Designing a minibinder against the Holliday junction resolvase RuvX

The target is the bacterial Holliday junction resolvase RuvX: MTTIGLDPGQRTGVAIYRDGKLCELRTVAPAEIEALIVEHAPALVVFEDSRMQSPVFSRGTNPRAMLKIARNVGEIDQLCRQIDDMSKRLGAECVGVSPLRKGSKLTAARFAKVTGWPGRSNQHERDAAMVAWPYRRLK

The starting minibinder is: EEEEEEEDEDEEEEAEEESAESERLALFLTLLDFFLWYMENMVLRARRFLAALRASGGGGGPGKAVREFLERERRDYRAFKASFKEDVERLLNQ

Predicted complex (target, then binder):
């Protein structure tokens, strides 16, 4: 049973679970996501779905910063919609989840202890792995 | 795009009992954060499903939609339960 975790963005984190074990971490561009789903034929795709959370603008955020934040949010929202649509089209079950809690964003050292991952990782890859962590034992 | 690097710990202390206890606490807090995060997502999905049912005015055949929702939630909960059991066992066996 294969499960894919995704942290959508211009640099998209990807984690591949096989039978509950973390086997692969990658960082890809959005255009590569469909090919990954085709290649691994997962039973489940779990992704951080930015559509489940509205942006919060702090007091004092200037208009130019707010426009940039809004554009970035819109781009990620569209990518999340595309992931949902392509997963369904390709026959994978799909679960969108809210953004990870701050305490669940792990450093490389903590991530290695939690998952047993022996190699290098970046934050996008670690977040993708942790998004799917509760679902890794799908049967 | 920010890549988190591990902190430089070349002079790290070997405070055996306090360091080990602090590490177990950190793992416990991480496990609790995942538990809470999963439960919050369950609540969010249920609220969205109820809102969608109410917006449709209960027309048509809601039984199929309700069945599909419950089947997906049961599938996801089974996966979470197996995962959480494994995580708890690892924590208790340290």
């Amino acid at each position: 049973m294969t499960t894919i975790g995704l942290d959508p963005g211009q640099r998209t984190g990807v984690a591949i679970y096989r039978d509950g074990k973390l086997c692969e971490l990658r960082t890809v561009a959005p255009a590569e996501i469909e090919a990954l789903i085709v290649e691994h034929a997962p039973a489940l795709v779990v992704f951080e779905d930015s559509r489940m959370q509205s942006p919060v603008f702090s007091r004092g955020t200037n208009p130019r910063a707010m426009l940039k934040i809004a554009r970035n949010v819109g781009e990620i929202d569209q990518l999340c919609r595309q992931i949902d649509d392509m997963s369904k089209r390709l026959g994978a079950e799909c679960v969108g989840v809210s953004p990870l809690r701050k305490g669940s964003k792990l450093t490389a050292a903590r991530f290695a202890k939690v998952t047993g991952w022996p190699g290098r990782s970046n934050q996008h890859e670690r977040d993708a792995a942790m998004v799917a962590w509760p679902y890794r034992r799908l049967k | 795009e920010e890549e988190e690097e591990e902190e430089d710990e070349d002079e790290e202390e070997e405070a055996e009992e306090e360091s080990a206890e602090s590490e177990r606490l950190a793992l416990f807090l991480t496990l609790l954060d995942f538990f809470l995060w999963y439960m919050e997502n369950m609540v969010l999905r249920a609220r969205r499903f109820l809102a969608a049912l109410r917006a449709s005015g209960g027309g048509g055949g809601p039984g199929k939609a309700v069945r599909e929702f419950l089947e997906r939630e049961r599938r996801d909960y089974r996966a979470f339960k197996a995962s959480f059991k494994e995580d708890v066992e690892r924590l208790l066996n340290q």

Every structure and binding outcome described here is inferred by computation, and none has been observed experimentally.

The first round makes the swap E11Y in the binder's first helix, where Glu11 has no stable contact with the target. The variant is inferior by the score, so the starting design remains the current lead. Tyr11 finds no partner either. The pose shifts and the second helix loses packing against the target's Glu93, Pro134 and Arg137, but nothing at the swapped site explains why.

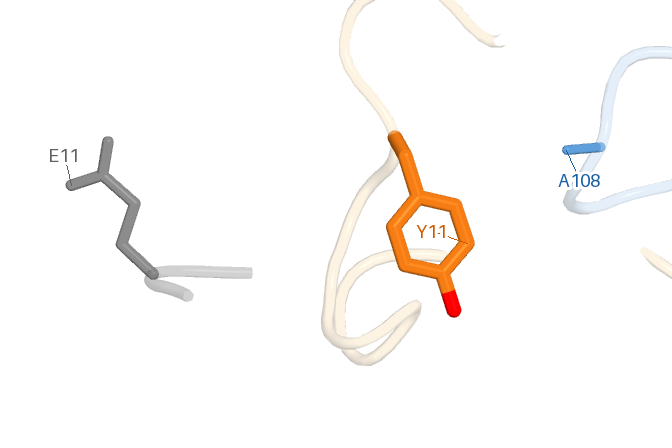
E11Y near target Ala108, with the old binder laid onto the new pose, the old side chain gray, the new one orange and the target's residues blue. These views use one predicted model apiece and draw its polar contacts as dashes; some don't hold up in repeat predictions, and the text doesn't count them.

Round 2 combines N41R, D76T, F80L and R90G. The binder's Asn41 rests on target Val97 and hydrogen-bonds to Ser98. Asp76 and Phe80 lie against the target's Tyr135 and Pro134, respectively, and Arg90 sits near the like-charged target Arg136. The set is predicted to be very harmful and is dropped. No reliable pose emerges. A bulky arginine at position 41, a smaller side chain at 80 or a helix-weakening glycine could each contribute.

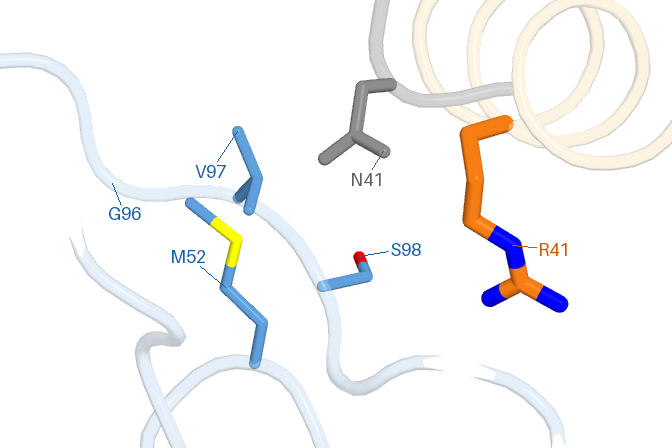
N41R beside target Met52, Gly96, Val97 and Ser98.

Round 3 tries L27S, at a first-helix leucine that only grazes the target's Arg110 and Val114. The predicted effect is harmful, and the leucine stays. Ser27 does hydrogen-bond to Arg110, but an exposed hydrogen bond competes with water and may not repay the loss of leucine's nonpolar bulk and helix preference.

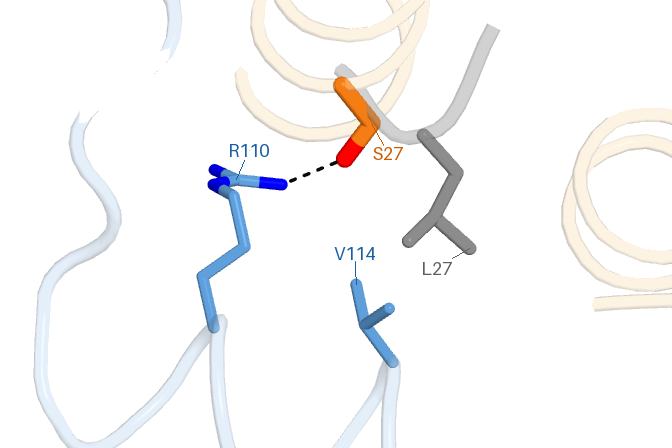
L27S with target Arg110 and Val114.

One helical turn along, round 4 makes T30D. Thr30 lightly brushes the target's Leu106 and Arg110. This design is superior by the score and becomes the current lead. Asp30 forms a salt bridge with Arg110, while binder Asp33 gains a hydrogen bond to target Ser104 and binder Phe34 reaches target Trp133 and Pro134. Some second-helix packing is lost. Pairing an acid with the arginine probably helps seat the first helix in this design.

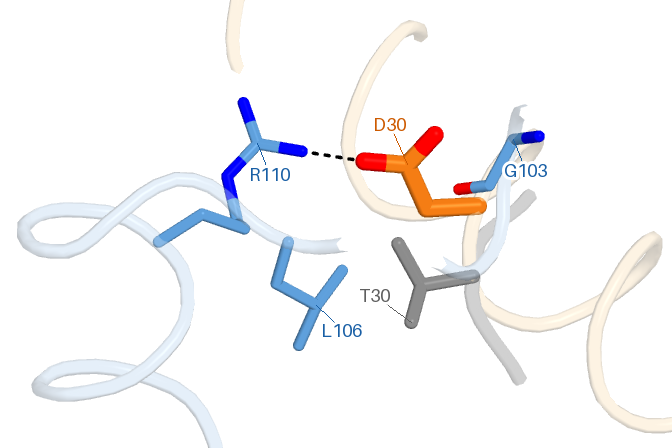
T30D with target Gly103, Leu106 and Arg110.

Round 5 changes three aromatic residues through F34I, W37D and Y38F. Phe34 covers the target's Met130, Trp133 and Pro134, and Tyr38 touches its Pro134 and Tyr135. Trp37 lies against target Val97, Leu100, Val131 and Pro134, with hydrogen bonds to Ser98 and the Pro99 backbone. Together the swaps are predicted to be helpful, and all are carried forward. Ile34 keeps Met130 and Trp133, and Phe38 keeps Tyr135. Asp37 lies along target Arg101 and hydrogen-bonds to Ser104 and the backbone of Lys102 and Gly103. A carboxylate plausibly suits this basic loop, although no swap can be credited alone.

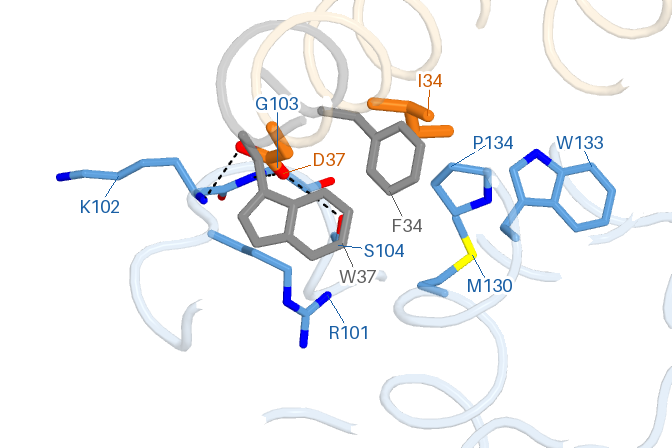
W37D and F34I with target Arg101, Lys102, Gly103, Ser104, Met130, Trp133 and Pro134.

In round 6 the swap is E23N. The binder's Glu23 now forms a salt bridge with target Arg110 and leans on Lys113. By the score the variant is inferior, so glutamate is retained. Asn23 touches both residues, but the salt bridge becomes a neutral hydrogen bond. This basic patch seems to prefer a negative charge with glutamate's reach.

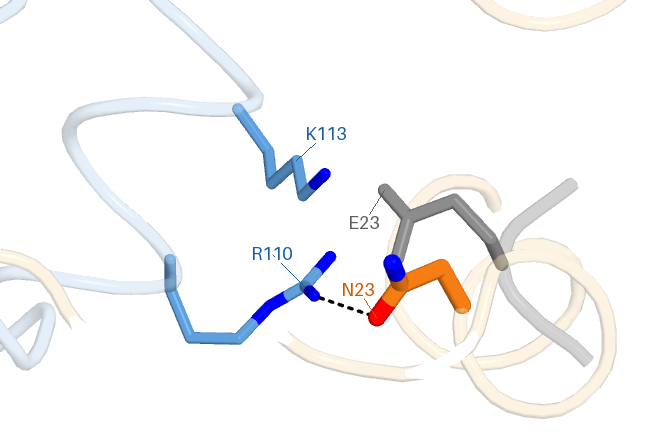
E23N with target Arg110 and Lys113.

Round 7 introduces A15Y at a first-helix position with no steady target partner. It is predicted to be harmless but brings no gain, and it is not kept. Tyr15 also stays clear of the target, so its ring has little to contribute.

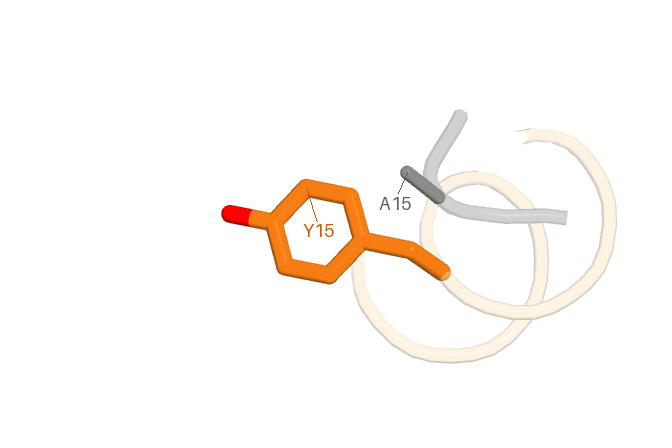
A15Y, with no target residue close enough to draw.

Round 8 tests E17S, where the binder's Glu17 likewise lies outside the interface. The score hardly moves, and the current lead stands. Ser17 makes no lasting contact, which suggests that this charge matters little for recognition.

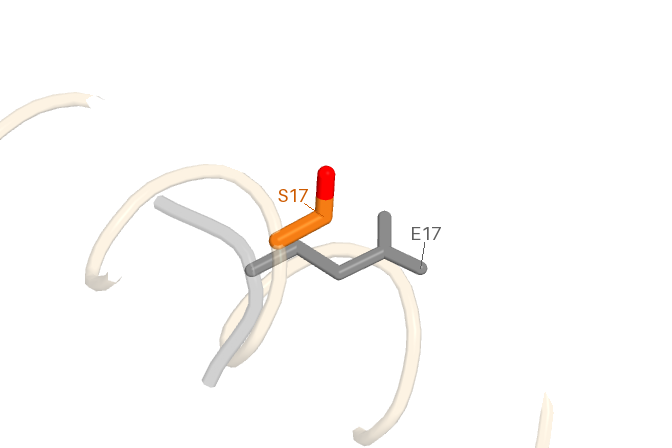
E17S, with no target residue near enough to show.

Round 9 brings together E14L, N41S, A52S and R72K. Of the old residues, only Asn41 steadily engages the target, at Val97 and the Ser98 backbone. The combination is predicted to be neutral and is set aside. Ser41 preserves those contacts and adds a hydrogen bond to the Ser98 side chain, while Lys72 reaches the backbone of target Cys94. Leu14 and Ser52 touch nothing consistently. A small polar residue appears sufficient at position 41.

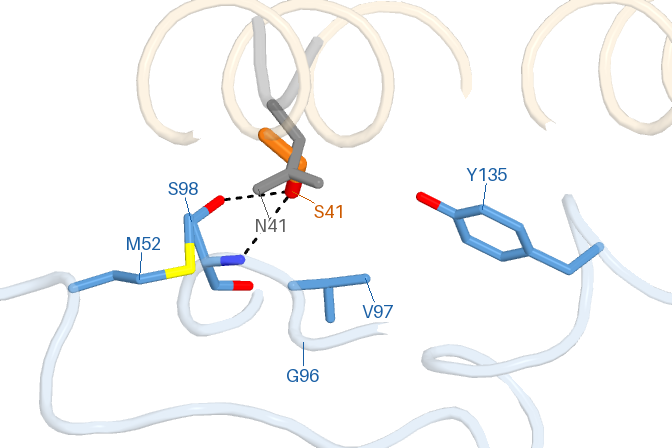
N41S with target Met52, Gly96, Val97, Ser98 and Tyr135.

Round 10 uses N41S again, now with E4N, D76R and S83A. Glu4 has no partner, Asn41 meets target Val97 and Ser98, and Asp76 rests on target Tyr135. Ser83 packs against the target's Pro134, Arg136 and Arg137 and hydrogen-bonds to their backbone. The result is superior by the score, and the whole set enters the current lead. Arg76 forms a salt bridge with target Glu93 and lies across Val95, Tyr135 and Leu138. Ala83 stays against Arg136 and Arg137, Ser41 bonds to Ser98 as before, and Asn4 remains free. Arginine's positive tip and long nonpolar stem offer an attractive explanation, but D76R is not tested alone.

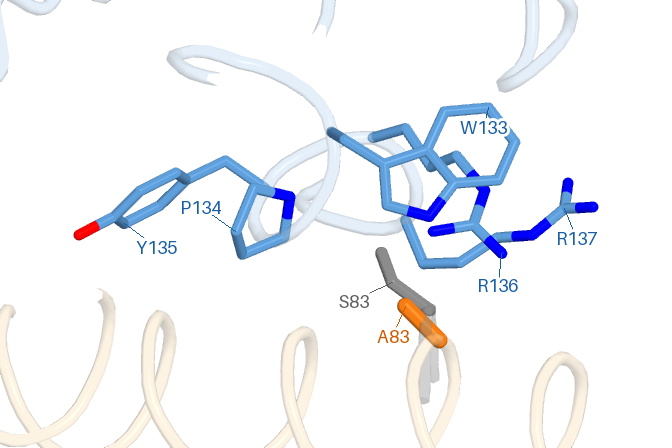
S83A with target Trp133, Pro134, Tyr135, Arg136 and Arg137.

Round 11 applies A26I, F80K and E86I. Ala26 skims target Arg110, Phe80 sits on target Pro134, and Glu86 forms salt bridges with target Arg136 and Arg137. The variant is far inferior by the score and is discarded. It has no dependable pose to inspect. Placing a charge at a nonpolar contact and removing an acid beside the arginines are both plausible causes.

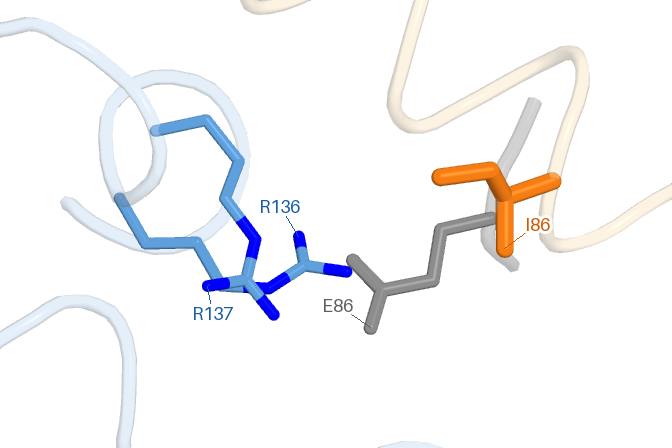
E86I with target Arg136 and Arg137, the variant laid onto the earlier design's pose.

Round 12 makes R75W in the second helix. Arg75 pairs with the target's Glu93, rests on Leu138 and hydrogen-bonds to the Lys139 backbone. The swap is predicted to be harmful and is not adopted. Trp75 reaches the same residues but cannot form the salt bridge, and binder Arg76 loses its packing on Leu138. The large neutral ring probably substitutes poorly for a flexible cation beside Glu93.

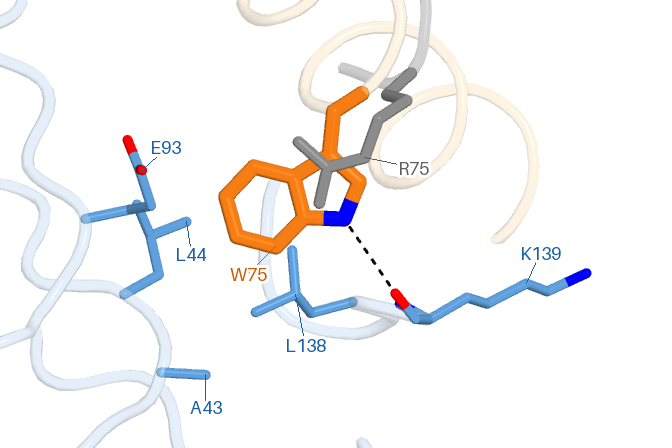
R75W with target Ala43, Leu44, Glu93, Leu138 and Lys139.

Round 13 turns to D87L. The binder's Asp87 packs against and hydrogen-bonds to target Trp133, and forms a salt bridge with Arg136. This single swap leaves the design far inferior by the score, so aspartate stays. Leu87 loses those interactions and touches target Val114 instead. The first helix is disturbed too, with binder Glu23 parting from target Arg110. Asp87 thus looks like a polar anchor that helps position the whole binder.

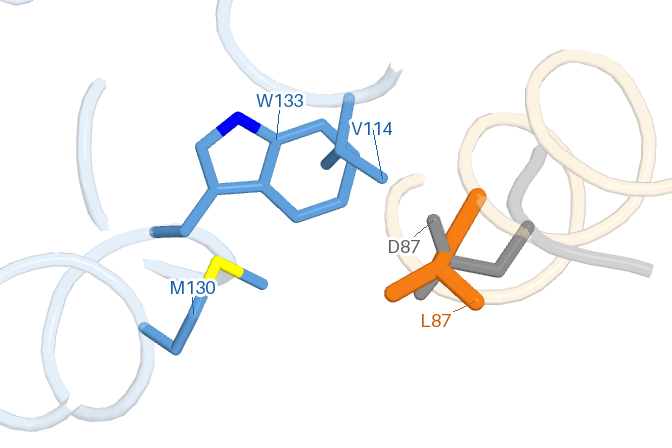
D87L with target Val114, Met130 and Trp133, the old binder laid onto the new pose.

Round 14 joins L27K, D33Y and F38L. Leu27 grazes target Arg110 and Lys113, Asp33 pairs with target Arg101 and touches Gly103, and Phe38 lies on target Pro134 and Tyr135. The prediction is strongly harmful, and none is kept. Lys27 lies against the like-charged Lys113, Tyr33 contacts Gly103 and Ser104 without the salt bridge, and Leu38 keeps the old partners while adding target Val97. Shifting charge toward positive beside a basic surface may be the problem, though the lost ring at 38 could also matter.

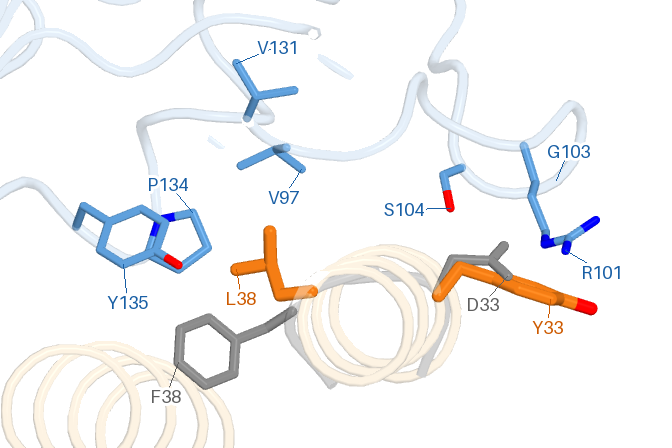
F38L and D33Y with target Val97, Arg101, Gly103, Ser104, Val131, Pro134 and Tyr135.

Round 15 repeats F38L alongside R45H, R76H and A79K. Phe38 covers target Pro134 and Tyr135, and Arg45 touches target Val95 and hydrogen-bonds to Tyr135. Arg76 spans the target's Glu93, Val95, Tyr135 and Leu138, and Ala79 also meets Leu138. The current lead is far superior by the score and is retained. Leu38 holds only Pro134, His45 moves to target Met52 and Gly96, His76 scarcely reaches Glu93 and Val95, and Lys79 stays on Leu138. The shared withdrawal from Tyr135 and the lost salt bridge to Glu93 may account for the decline.

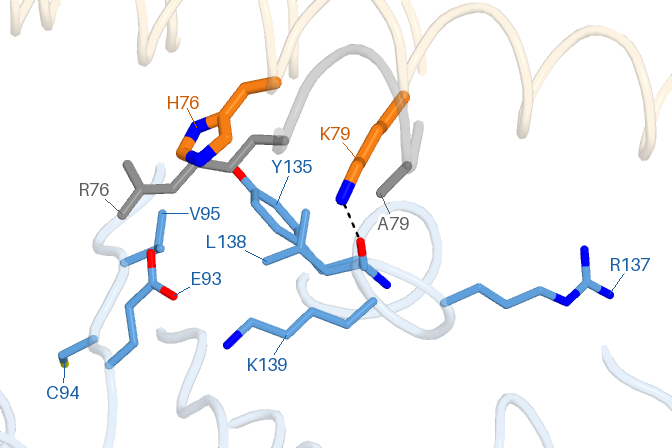
R76H and A79K with target Glu93, Cys94, Val95, Tyr135, Arg137, Leu138 and Lys139.

Round 16 consists of E14L, D30T, L36E and E40D. Glu14 is free, Asp30 pairs with target Arg110 and touches Val114, and Leu36 and Glu40 flank target Arg101, the latter with a salt bridge. The set is predicted to be harmless, without benefit, and is left behind. Thr30 and Glu36 make only glancing contacts, and Leu14 and Asp40 make no steady ones. Binder Asp37 gains hydrogen bonds to the backbone of target Lys102 and Gly103, which may compensate. The salt bridge from position 30, helpful earlier, appears dispensable in this setting.

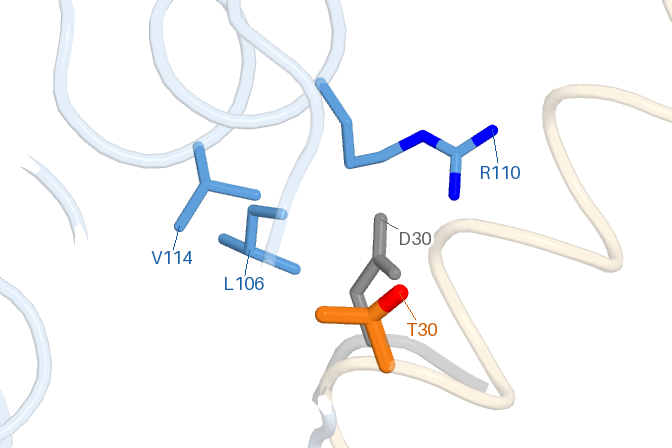
D30T with target Leu106, Arg110 and Val114.

Round 17 tries D33E, R75Q and A83V. Asp33 engages target Arg101 and Gly103, Arg75 holds target Glu93, Leu138 and Lys139, and Ala83 nestles against target Arg136 and Arg137. The variant is about level by the score, so the current lead is unchanged. Glu33 keeps only Gly103, Gln75 merely brushes Leu138, and Val83 still fits against the arginines. Binder Arg72 takes over the former contacts of Arg75, which may explain why losing that arginine is tolerated here but not in R75W.

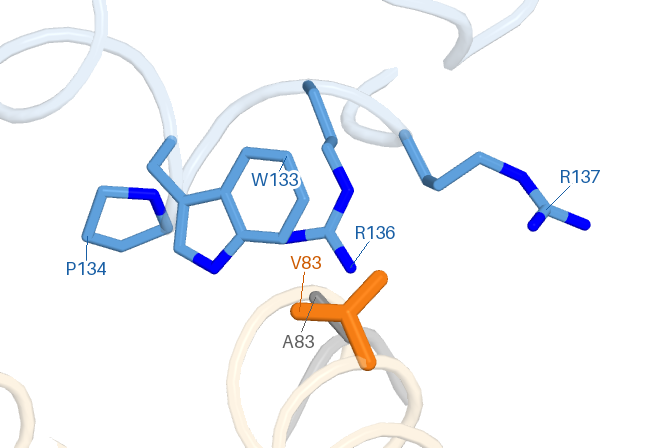
A83V with target Trp133, Pro134, Arg136 and Arg137.

Round 18 combines L36E, R45Q, F80V and A83Y. Leu36 rests on target Arg101, Arg45 on target Val95 and Tyr135, Phe80 on target Pro134, and Ala83 on target Arg136 and Arg137. These swaps are predicted to be severely harmful and are rejected. Glu36 gains a salt bridge to Arg101 and Val80 still touches Pro134, but Gln45 bonds instead to the backbone of target Gly96, and Tyr83 loses Arg136. Binder Glu23 and Asp33 also lose their salt bridges. A tyrosine too large for position 83, or weakened packing at 45 and 80, may unseat the helices.

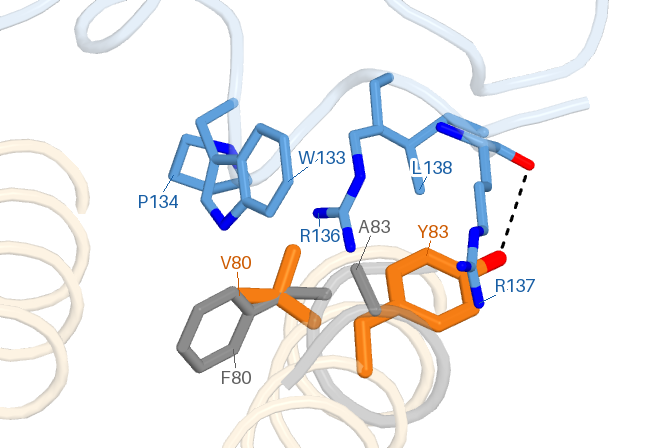
A83Y and F80V with target Trp133, Pro134, Arg136, Arg137 and Leu138.

Round 19 revisits A15Y in the current lead, whose Ala15 still has no stable target contact. Again the predicted effect is neutral, and alanine is kept. Tyr15 remains outside the interface, consistent with the earlier result.

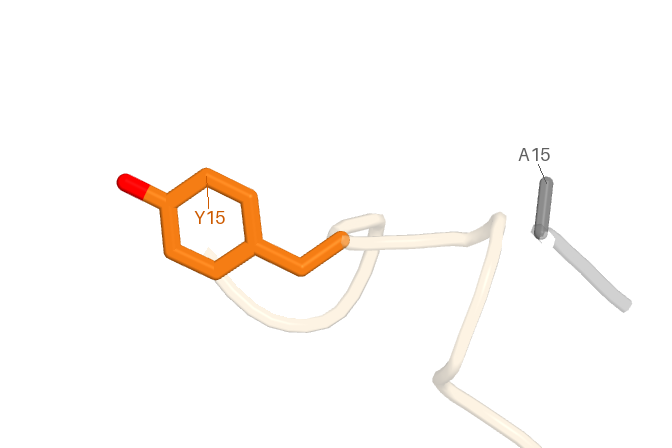
A15Y, with the old binder laid onto the new pose and no target residue within drawing range.

The best design overall is the one from round 10, carrying E4N, T30D, F34I, W37D, Y38F, N41S, D76R and S83A. It is far superior to the start by the score, and its interface is predicted with confidence.

Its sequence is: EEENEEEDEDEEEEAEEESAESERLALFLDLLDIFLDFMESMVLRARRFLAALRASGGGGGPGKAVREFLERERRRYRAFKAAFKEDVERLLNQ

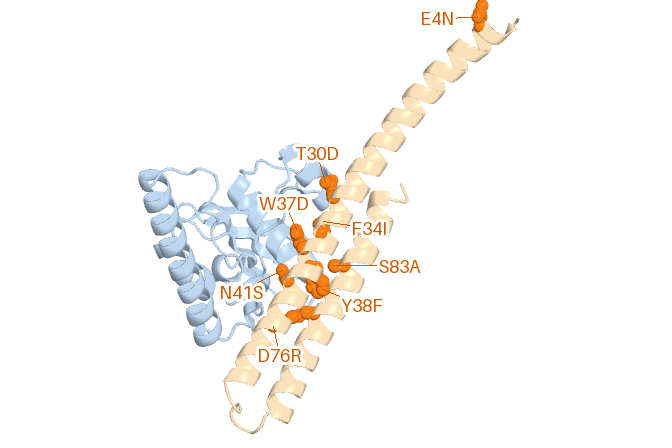
The whole final complex, with the target pale blue, the binder pale orange and the side chains that differ from the start as orange spheres.

Against RuvX, the predictions favor acids facing the target's basic patches, arranged around a nonpolar center. The clearest evidence, from single swaps, supports binder Asp87 at target Trp133 and Arg136, and binder Glu23 at target Arg110. Asp30 can reinforce the latter contact. Binder Asp33, Asp37 and Glu40 line the target's Arg101 loop, and binder Glu86 meets target Arg136 and Arg137, though their individual contributions are less certain.

In the center, the favored binder has Ile34 on target Met130 and Trp133, with Phe38 and Phe80 around target Pro134 and Tyr135. Every variant that gives up the ring at 38 or 80 fares badly in the predictions, always in company with other swaps. The acidic target Glu93 calls for arginine, supplied by binder positions 75 and 76 or with help from 72, while binder Arg45 reaches target Val95 and Tyr135. Position 41 suits a small polar residue, 83 a compact one such as alanine or valine, and 27 its leucine.

The predictions argue against neutralizing positions 23 and 87 and against tryptophan at 75. More tentatively, they discourage bulk at 41 and 83 and added positive charge near the target's basic residues. Swaps outside the interface show no predicted gain on their own and, as E11Y illustrates, can still disturb the pose.